The target is a GyrI-like small molecule binding domain-containing protein from Clostridium.

Target sequence: MPGVLCAKSVLRGSYSELTSVYAKLREWVENEGYKLTNPPYEVYVTDPHQVTIPKDLVTEVYFPVKKK

Starting binder: QNSPARLPFKFDENGNPLPGSDYQELQNLLLKIIRKAKNLDELIKYAEEEGISVKAAKAILRRIIETGQAILFEEFLDEEEKKHFEKIIKELQ

Computed backbone of the complex, before any changes:
């Protein structure tokens, strides 16, 4: 959505690391005085059906936020 | 849009969202469904009404739990909605 402020993180690696990415991003959002406006979401930059080497996987995680 | 909508996301044979799907719209839809559902059966029913198969609904919910997103969804829920959501999670496991 145009004009939505998001906190973003990029994971280069296995999807098993997503839990850590979410935890760190949540912590950052809380520490900076923001709150979620919508559920977070991923963008799968690489297609896991075509890219099978974990180090080549790229996933973006977005937290839509606003200042408290 | 005038035509019956294809959902902005599609699922593979195992119920996982396909790459390139609009995951933002999926997550927004899931929040809406989670807020309405009192138990797993209702969650699945509401998901099916939106064109999400039983298999896909369970797979998505499992992934939300596995990645630690459940607590983030709870931030949008009141206490009764949280109670229902936590029951749904237990029923899935």
């Amino acid at each position: 959505m145009p004009g939505v402020l998001c906190a973003k993180s990029v994971l280069r690696g296995s999807y098993s690391e997503l839990t850590s990415v979410y935890a760190k991003l949540r912590e950052w959002v809380e520490n900076e005085g923001y709150k979620l406006t919508n559920p977070p979401y991923e963008v799968y930059v690489t297609d896991p059906h075509q890219v099978t080497i974990p180090k080549d996987l790229v996933t973006e995680v977005y937290f839509p936020v606003k200042k408290k | 849009q005038n035509s019956p909508a294809r959902l902005p996301f599609k699922f593979d044979e195992n119920g996982n969202p396909l790459p390139g799907s609009d995951y933002q719209e999926l997550q927004n839809l899931l929040l809406k469904i989670i807020r309405k559902a009192k138990n797993l059966d209702e969650l699945i029913k509401y998901a099916e009404e939106e064109g999400i198969s039983v298999k896909a609904a369970k797979a998505i919910l499992r992934r939300i739990i596995e990645t630690g997103q459940a607590i983030l969804f709870e931030e949008f829920l009141d206490e009764e909605e949280k109670k229902h959501f936590e029951k749904i999670i237990k029923e899935l496991q």

Every structure and outcome here is computed, and none is measured.

What happens with Q24R and E75Y? The binder's Gln24, in helix 1, rests against target Tyr41, while its Glu75, in helix 4, forms a salt bridge with target Arg26 near the like-charged Glu30.

Result: The variant underperforms the starting design in silico, which remains the incumbent, or best so far. No reliable pose emerges, so contacts cannot tell us which edit is responsible.

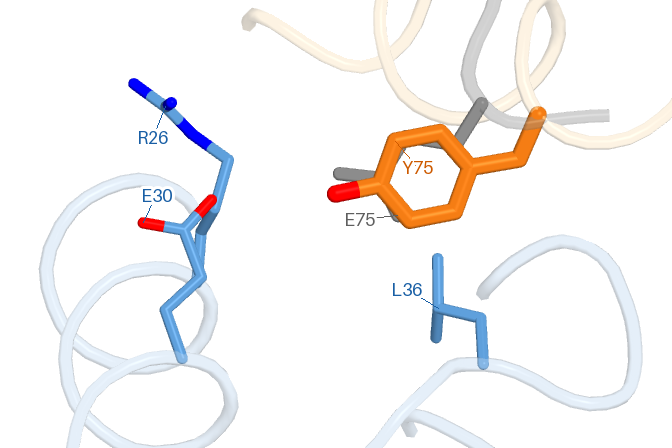
E75Y with target Arg26, Glu30 and Leu36, showing the old side chain in gray, the new in orange and target residues in blue. These views use one predicted model apiece and draw its polar contacts as dashes; the discussion ignores those that don't recur across predictions.

How do L18V, L31F, E66D and I71S fare? On the binder, loop residue Leu18 grazes target His49, Leu31 in helix 1 meets target Pro39, the Glu66 backbone in helix 3 hydrogen-bonds to target Thr19, and Ile71 in helix 4 leans on target Arg26.

Result: This set underperforms in silico, and its placement is uncertain. Phenylalanine may crowd target Pro39, but any of the four edits could contribute.

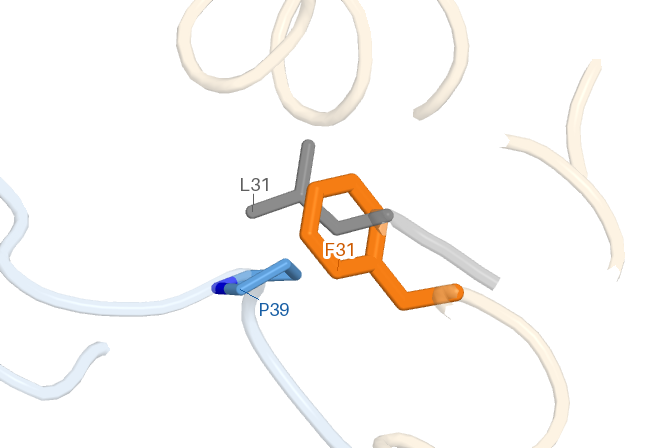
L31F beside target Pro39.

What about T67N and I71A? The binder's Thr67, in helix 3, lies against target Leu18, and its Ile71 against target Arg26.

Result: The pair underperforms in silico. Both new side chains only brush the target, and binder Gln69 loses its hydrogen bond to target Glu42. Thinner nonpolar packing probably outweighs new contacts from binder Tyr23 to target Glu42 and Val43.

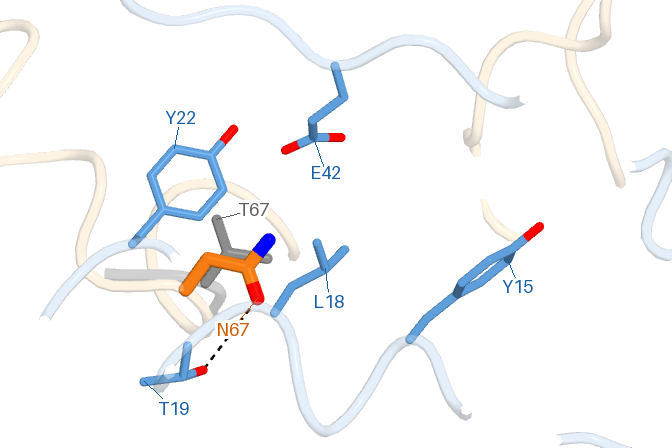
T67N among target Leu18, Thr19, Tyr22 and Glu42.

What do S21Q and Y23T do in the loop before helix 1? Binder Ser21 has no steady partner, while binder Tyr23 packs against target Tyr44.

Result: The variant outperforms in silico and becomes the incumbent, carrying both edits forward. Thr23 retains the packing and makes two hydrogen bonds to the backbone of target Glu42, one through its own backbone. Gln21 skims target residues 42 to 44. Binder Asp12 and Thr67 gain packing with target His49 and Tyr22, respectively, though binder Gln69 loses its bond to target Glu42. The smaller threonine may let the loop pair with the target's strand, but neither edit is tested alone.

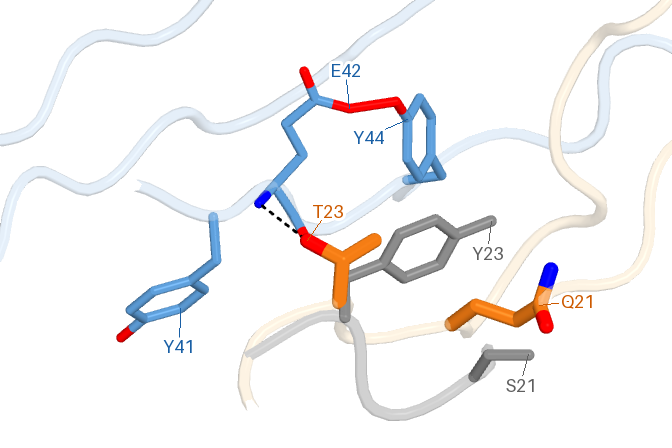
Y23T and S21Q along target Tyr41, Glu42 and Tyr44.

What follows from D12E and F76W? The binder's loop residue Asp12 packs against and hydrogen-bonds to target His49, and its Phe76, in helix 4, covers target Leu36, Thr37, Asn38 and Pro39.

Result: In silico, this underperforms the incumbent by a wide margin. Glu12 keeps the hydrogen bond without the packing, and Trp76 loses target Thr37. The larger side chains may fit less closely despite their similar chemistry.

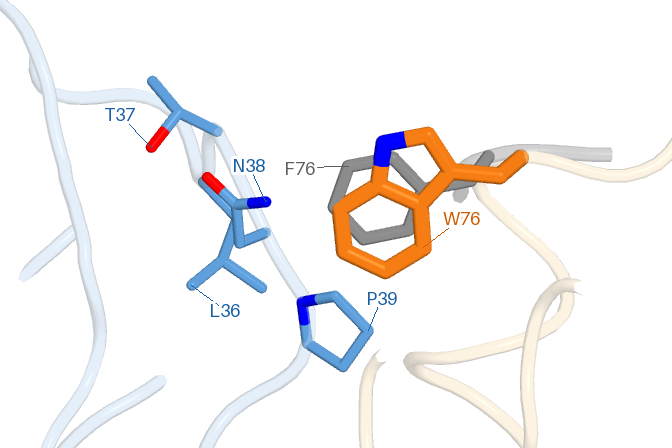
F76W over target Leu36 through Pro39.

Where do E13S, L18I, Q24A and N28Q lead? Binder loop residues Glu13 and Leu18 have no steady contacts. In helix 1, Gln24 meets target Tyr41, and Asn28 now only grazes target Asn38 and Pro39.

Result: The variant greatly underperforms in silico. Ala24 and Gln28 keep the same partners and the loop positions still have none, so the contacts leave the drop unexplained.

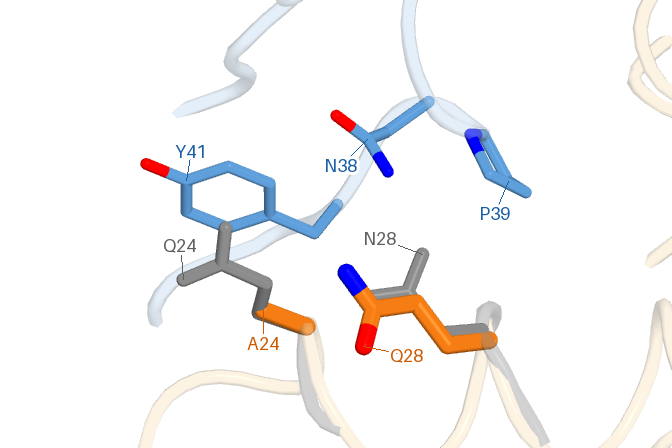
N28Q and Q24A near target Asn38, Pro39 and Tyr41.

What would you expect of P19N, D22K, E66T and G68L? In the binder's loop, Pro19 rests on target Thr46 and Asp47, and Asp22 on target Tyr41 and Val43. Its Glu66 backbone bonds to target Thr19, which its Gly68 brushes from between helices 3 and 4.

Result: They underperform heavily in silico, with no dependable pose. Proline and glycine have unusual backbone preferences, so replacing them may reshape the loops.

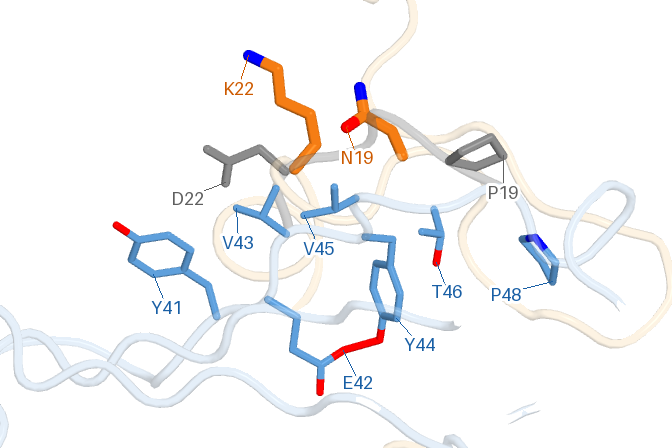
P19N and D22K, laid onto the earlier design's pose, near target Tyr41, Val43 and Thr46.

And P19Y, D22S, N28V and F76D? Binder Pro19 and Asp22 have the partners just described, while binder Asn28 grazes, and Phe76 packs against, the target's Leu36 to Pro39 stretch.

Result: This variant also underperforms sharply in silico and cannot be placed reliably. Putting a charge where an aromatic ring covered nonpolar surface is one plausible cause.

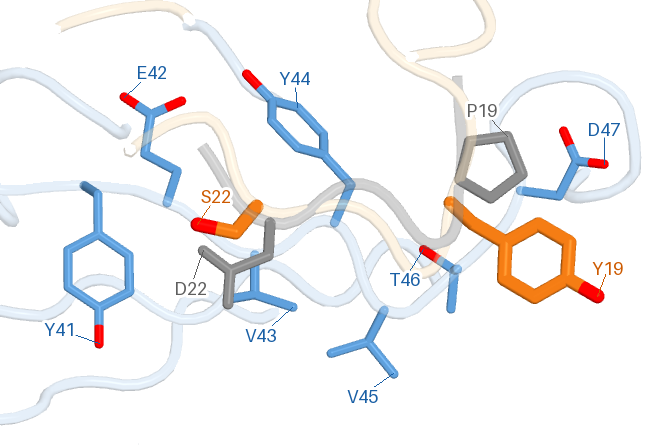
P19Y and D22S along target Tyr41 through Asp47.

How does Q27N combine with E75Y? Binder Gln27, in helix 1, hydrogen-bonds to the backbone of target Pro40 and lies against target Tyr41. The incumbent's Glu75 sits near target Glu30, without its earlier salt bridge.

Result: The combination underperforms severely in silico. Asn27 keeps the bond but loses the packing, perhaps because it is shorter. Tyr75 reaches target Leu36, which binder Leu72 gives up, so relieving the charge repulsion may come at the cost of existing packing.

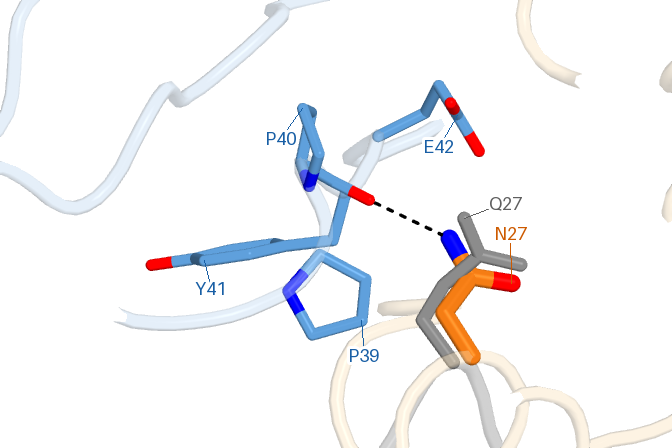
Q27N beside target Pro40 and Tyr41.

What comes of F9I and F76H? The binder's Phe9, in a loop, has no steady target contact, whereas its Phe76 spans target Leu36 to Pro39.

Result: The pair underperforms by far in silico, and no clear binding mode appears. Histidine may be too small and polar for this patch, though F9I could also disturb the binder's fold.

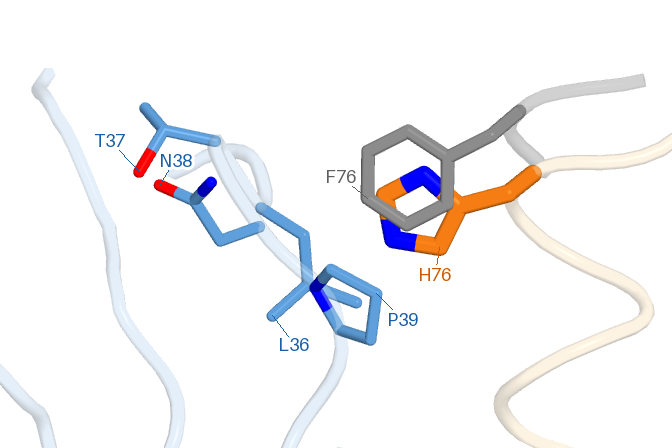
F76H with target Leu36, Thr37, Asn38 and Pro39.

What if aromatic rings arrive through Q21Y, D22W, N28F and E75W? Binder Gln21 skims target residues 42 to 44, Asp22 meets target Tyr41 and Val43, Asn28 grazes target Asn38 and Pro39, and Glu75 neighbors target Glu30.

Result: The variant underperforms steeply in silico. Its pose is unresolved, so crowding along the target's strand is only a guess.

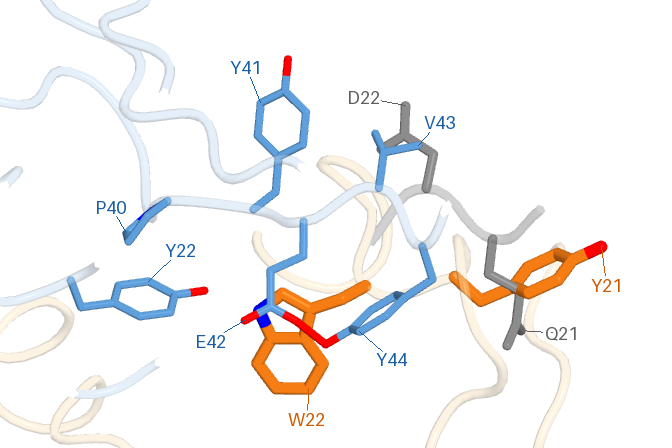
D22W and Q21Y, laid onto the earlier design's pose, beside target Tyr41 through Tyr44.

How about N28W, R63W, T67L and Q69F? Binder Asn28 brushes target Asn38 and Pro39, and Arg63, in helix 3, brushes target Leu18 and Tyr44. Binder Thr67 contacts target Leu18 and Tyr22, while Gln69, in helix 4, packs against and hydrogen-bonds to that same Tyr22.

Result: These edits greatly underperform in silico, leaving no trustworthy pose. Added bulk and lost polar groups may both matter.

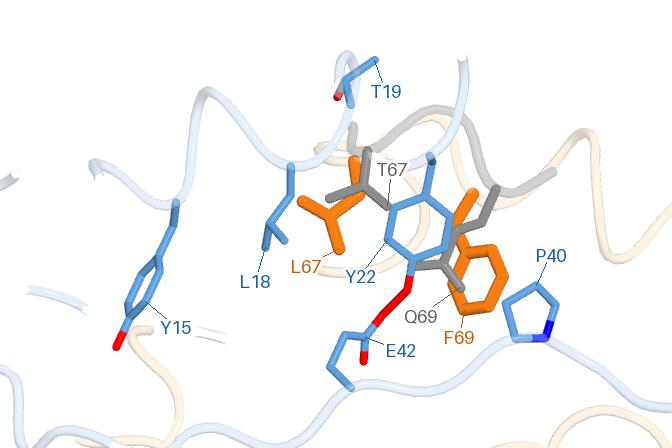
Q69F and T67L around target Leu18, Tyr22 and Glu42.

What changes with L18H and L72Y? The binder's Leu18 lacks a steady partner, while its Leu72, in helix 4, nestles among target Arg26, Leu36, Pro40 and Phe63.

Result: The variant underperforms in silico. His18 grazes target Tyr44. Tyr72 packs against target Tyr22 and bonds to its backbone, but loses target Leu36. Binder Thr67 and Gln69 each lose an interaction with target Tyr22, and binder Glu66 its bond to target Thr19, suggesting that the ring displaces its neighbors.

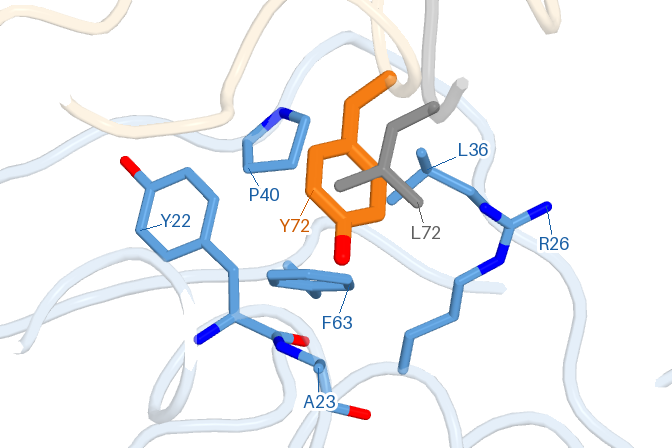
L72Y among target Tyr22, Arg26, Leu36, Pro40 and Phe63.

What do D12L, T23H, Q24I and L72F bring? Binder Asp12 bonds to target His49, Thr23 bonds to target Glu42 and touches target Tyr44, Gln24 meets target Tyr41, and Leu72 occupies the pocket just described.

Result: In silico, they underperform by a large margin. Ile24 adds target Val4 and Pro64, and Phe72 adds target Tyr22, but Leu12 loses contact. His23 lies on target Tyr41 and Val43 without threonine's hydrogen bonds, and the backbone bond from binder Gly20 to target Tyr44 disappears. Extra packing apparently cannot replace strand pairing.

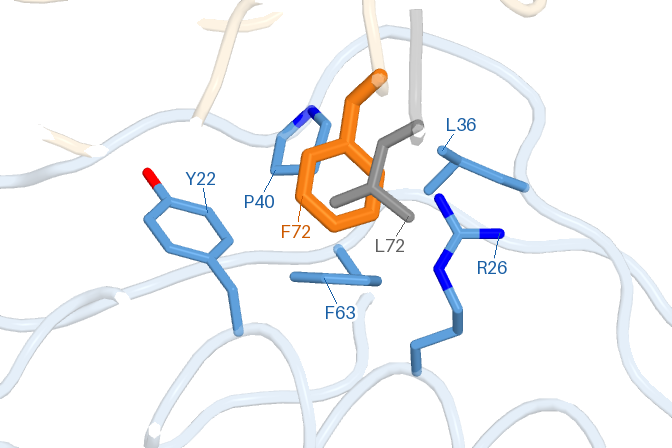
L72F among target Tyr22, Arg26, Leu36, Pro40 and Phe63.

Where do E13N, Q24V, E75W and F76H land? Binder Glu13 has no steady partner, Gln24 touches target Tyr41, Glu75 lies near target Glu30, and Phe76 covers target Leu36 to Pro39.

Result: The variant underperforms heavily in silico, without a settled pose. Every variant replacing binder Phe76 falls far behind, which implicates that position without isolating it.

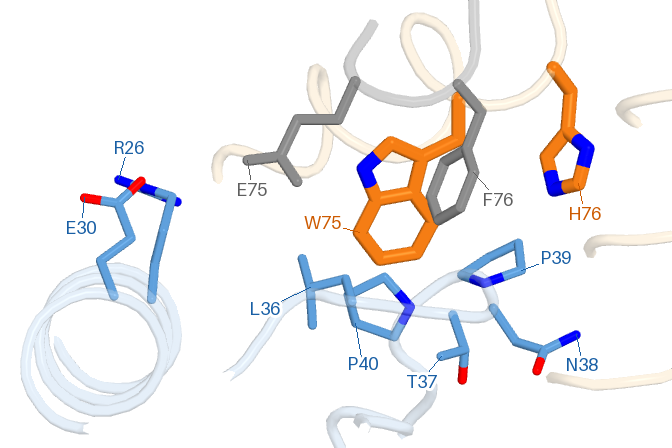
F76H and E75W near target Arg26, Glu30 and Leu36 through Pro40.

What happens with Q21L, Q24R, E66K and I71E? Binder Gln21 skims target residues 42 to 44, Gln24 meets target Tyr41, the Glu66 backbone bonds to target Thr19, and Ile71 leans on target Arg26.

Result: This variant outperforms the incumbent in silico, and all four edits are kept. Leu21 packs against target Tyr44 and pairs with its backbone. Arg24 and Lys66 preserve their predecessors' contacts, while Glu71 only brushes target Arg26. Extended strand pairing is a likely reason, although no edit is isolated. Q24R also appeared in the first variant, so an edit in a losing set can still belong in a winning one.

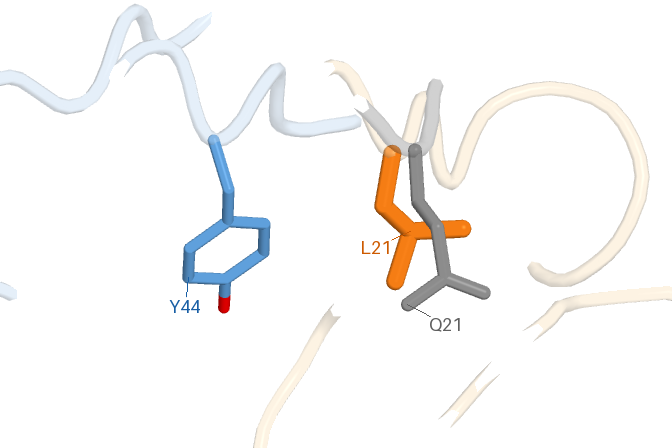
Q21L beside target Tyr44.

This incumbent is the best design overall, differing from the start by S21L, Y23T, Q24R, E66K and I71E. It far outperforms the start in silico, with moderate confidence in its predicted interface.

Final binder: QNSPARLPFKFDENGNPLPGLDTRELQNLLLKIIRKAKNLDELIKYAEEEGISVKAAKAILRRIIKTGQAELFEEFLDEEEKKHFEKIIKELQ

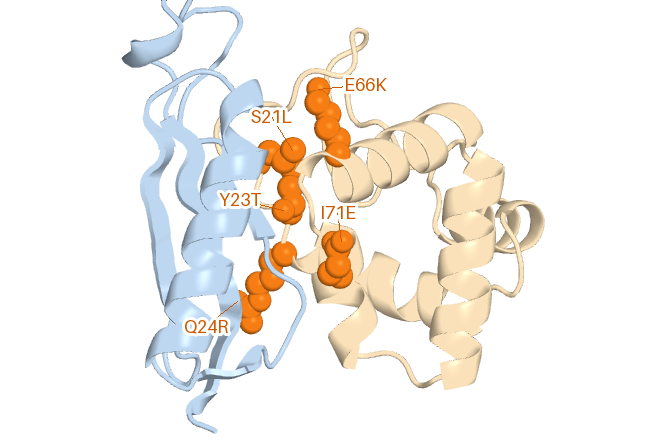
The final complex, with the target pale blue, the binder pale orange and side chains that differ from the start as orange spheres.

So what does this target want? The predictions favor a binder loop that pairs with its strand: Gly20 and a nonpolar Leu21 bonded to the backbone of target Tyr44, and a small, hydroxyl-bearing Thr23 bonded to that of target Glu42. Nearby, they favor Asp12 at target His49 and a Gln27 long enough to engage both target Pro40 and Tyr41.

From the binder's helices, the favored packing comes from Leu72 in the pocket around target Phe63, Phe76 across target Leu36 to Pro39, and Leu31 and Phe73 on target Pro39. Compact Thr67 and polar Gln69 meet target Tyr22, and Arg63 forms a salt bridge with target Glu42. Binder positions 24, 66 and 71 accept charged side chains, at least in combination.

Since edits always come in groups, the cautions are inferences. The predictions lean against replacing binder Phe76, enlarging binder Leu72, adding several bulky rings at once, or trading the loop's backbone hydrogen bonds for more side-chain contact.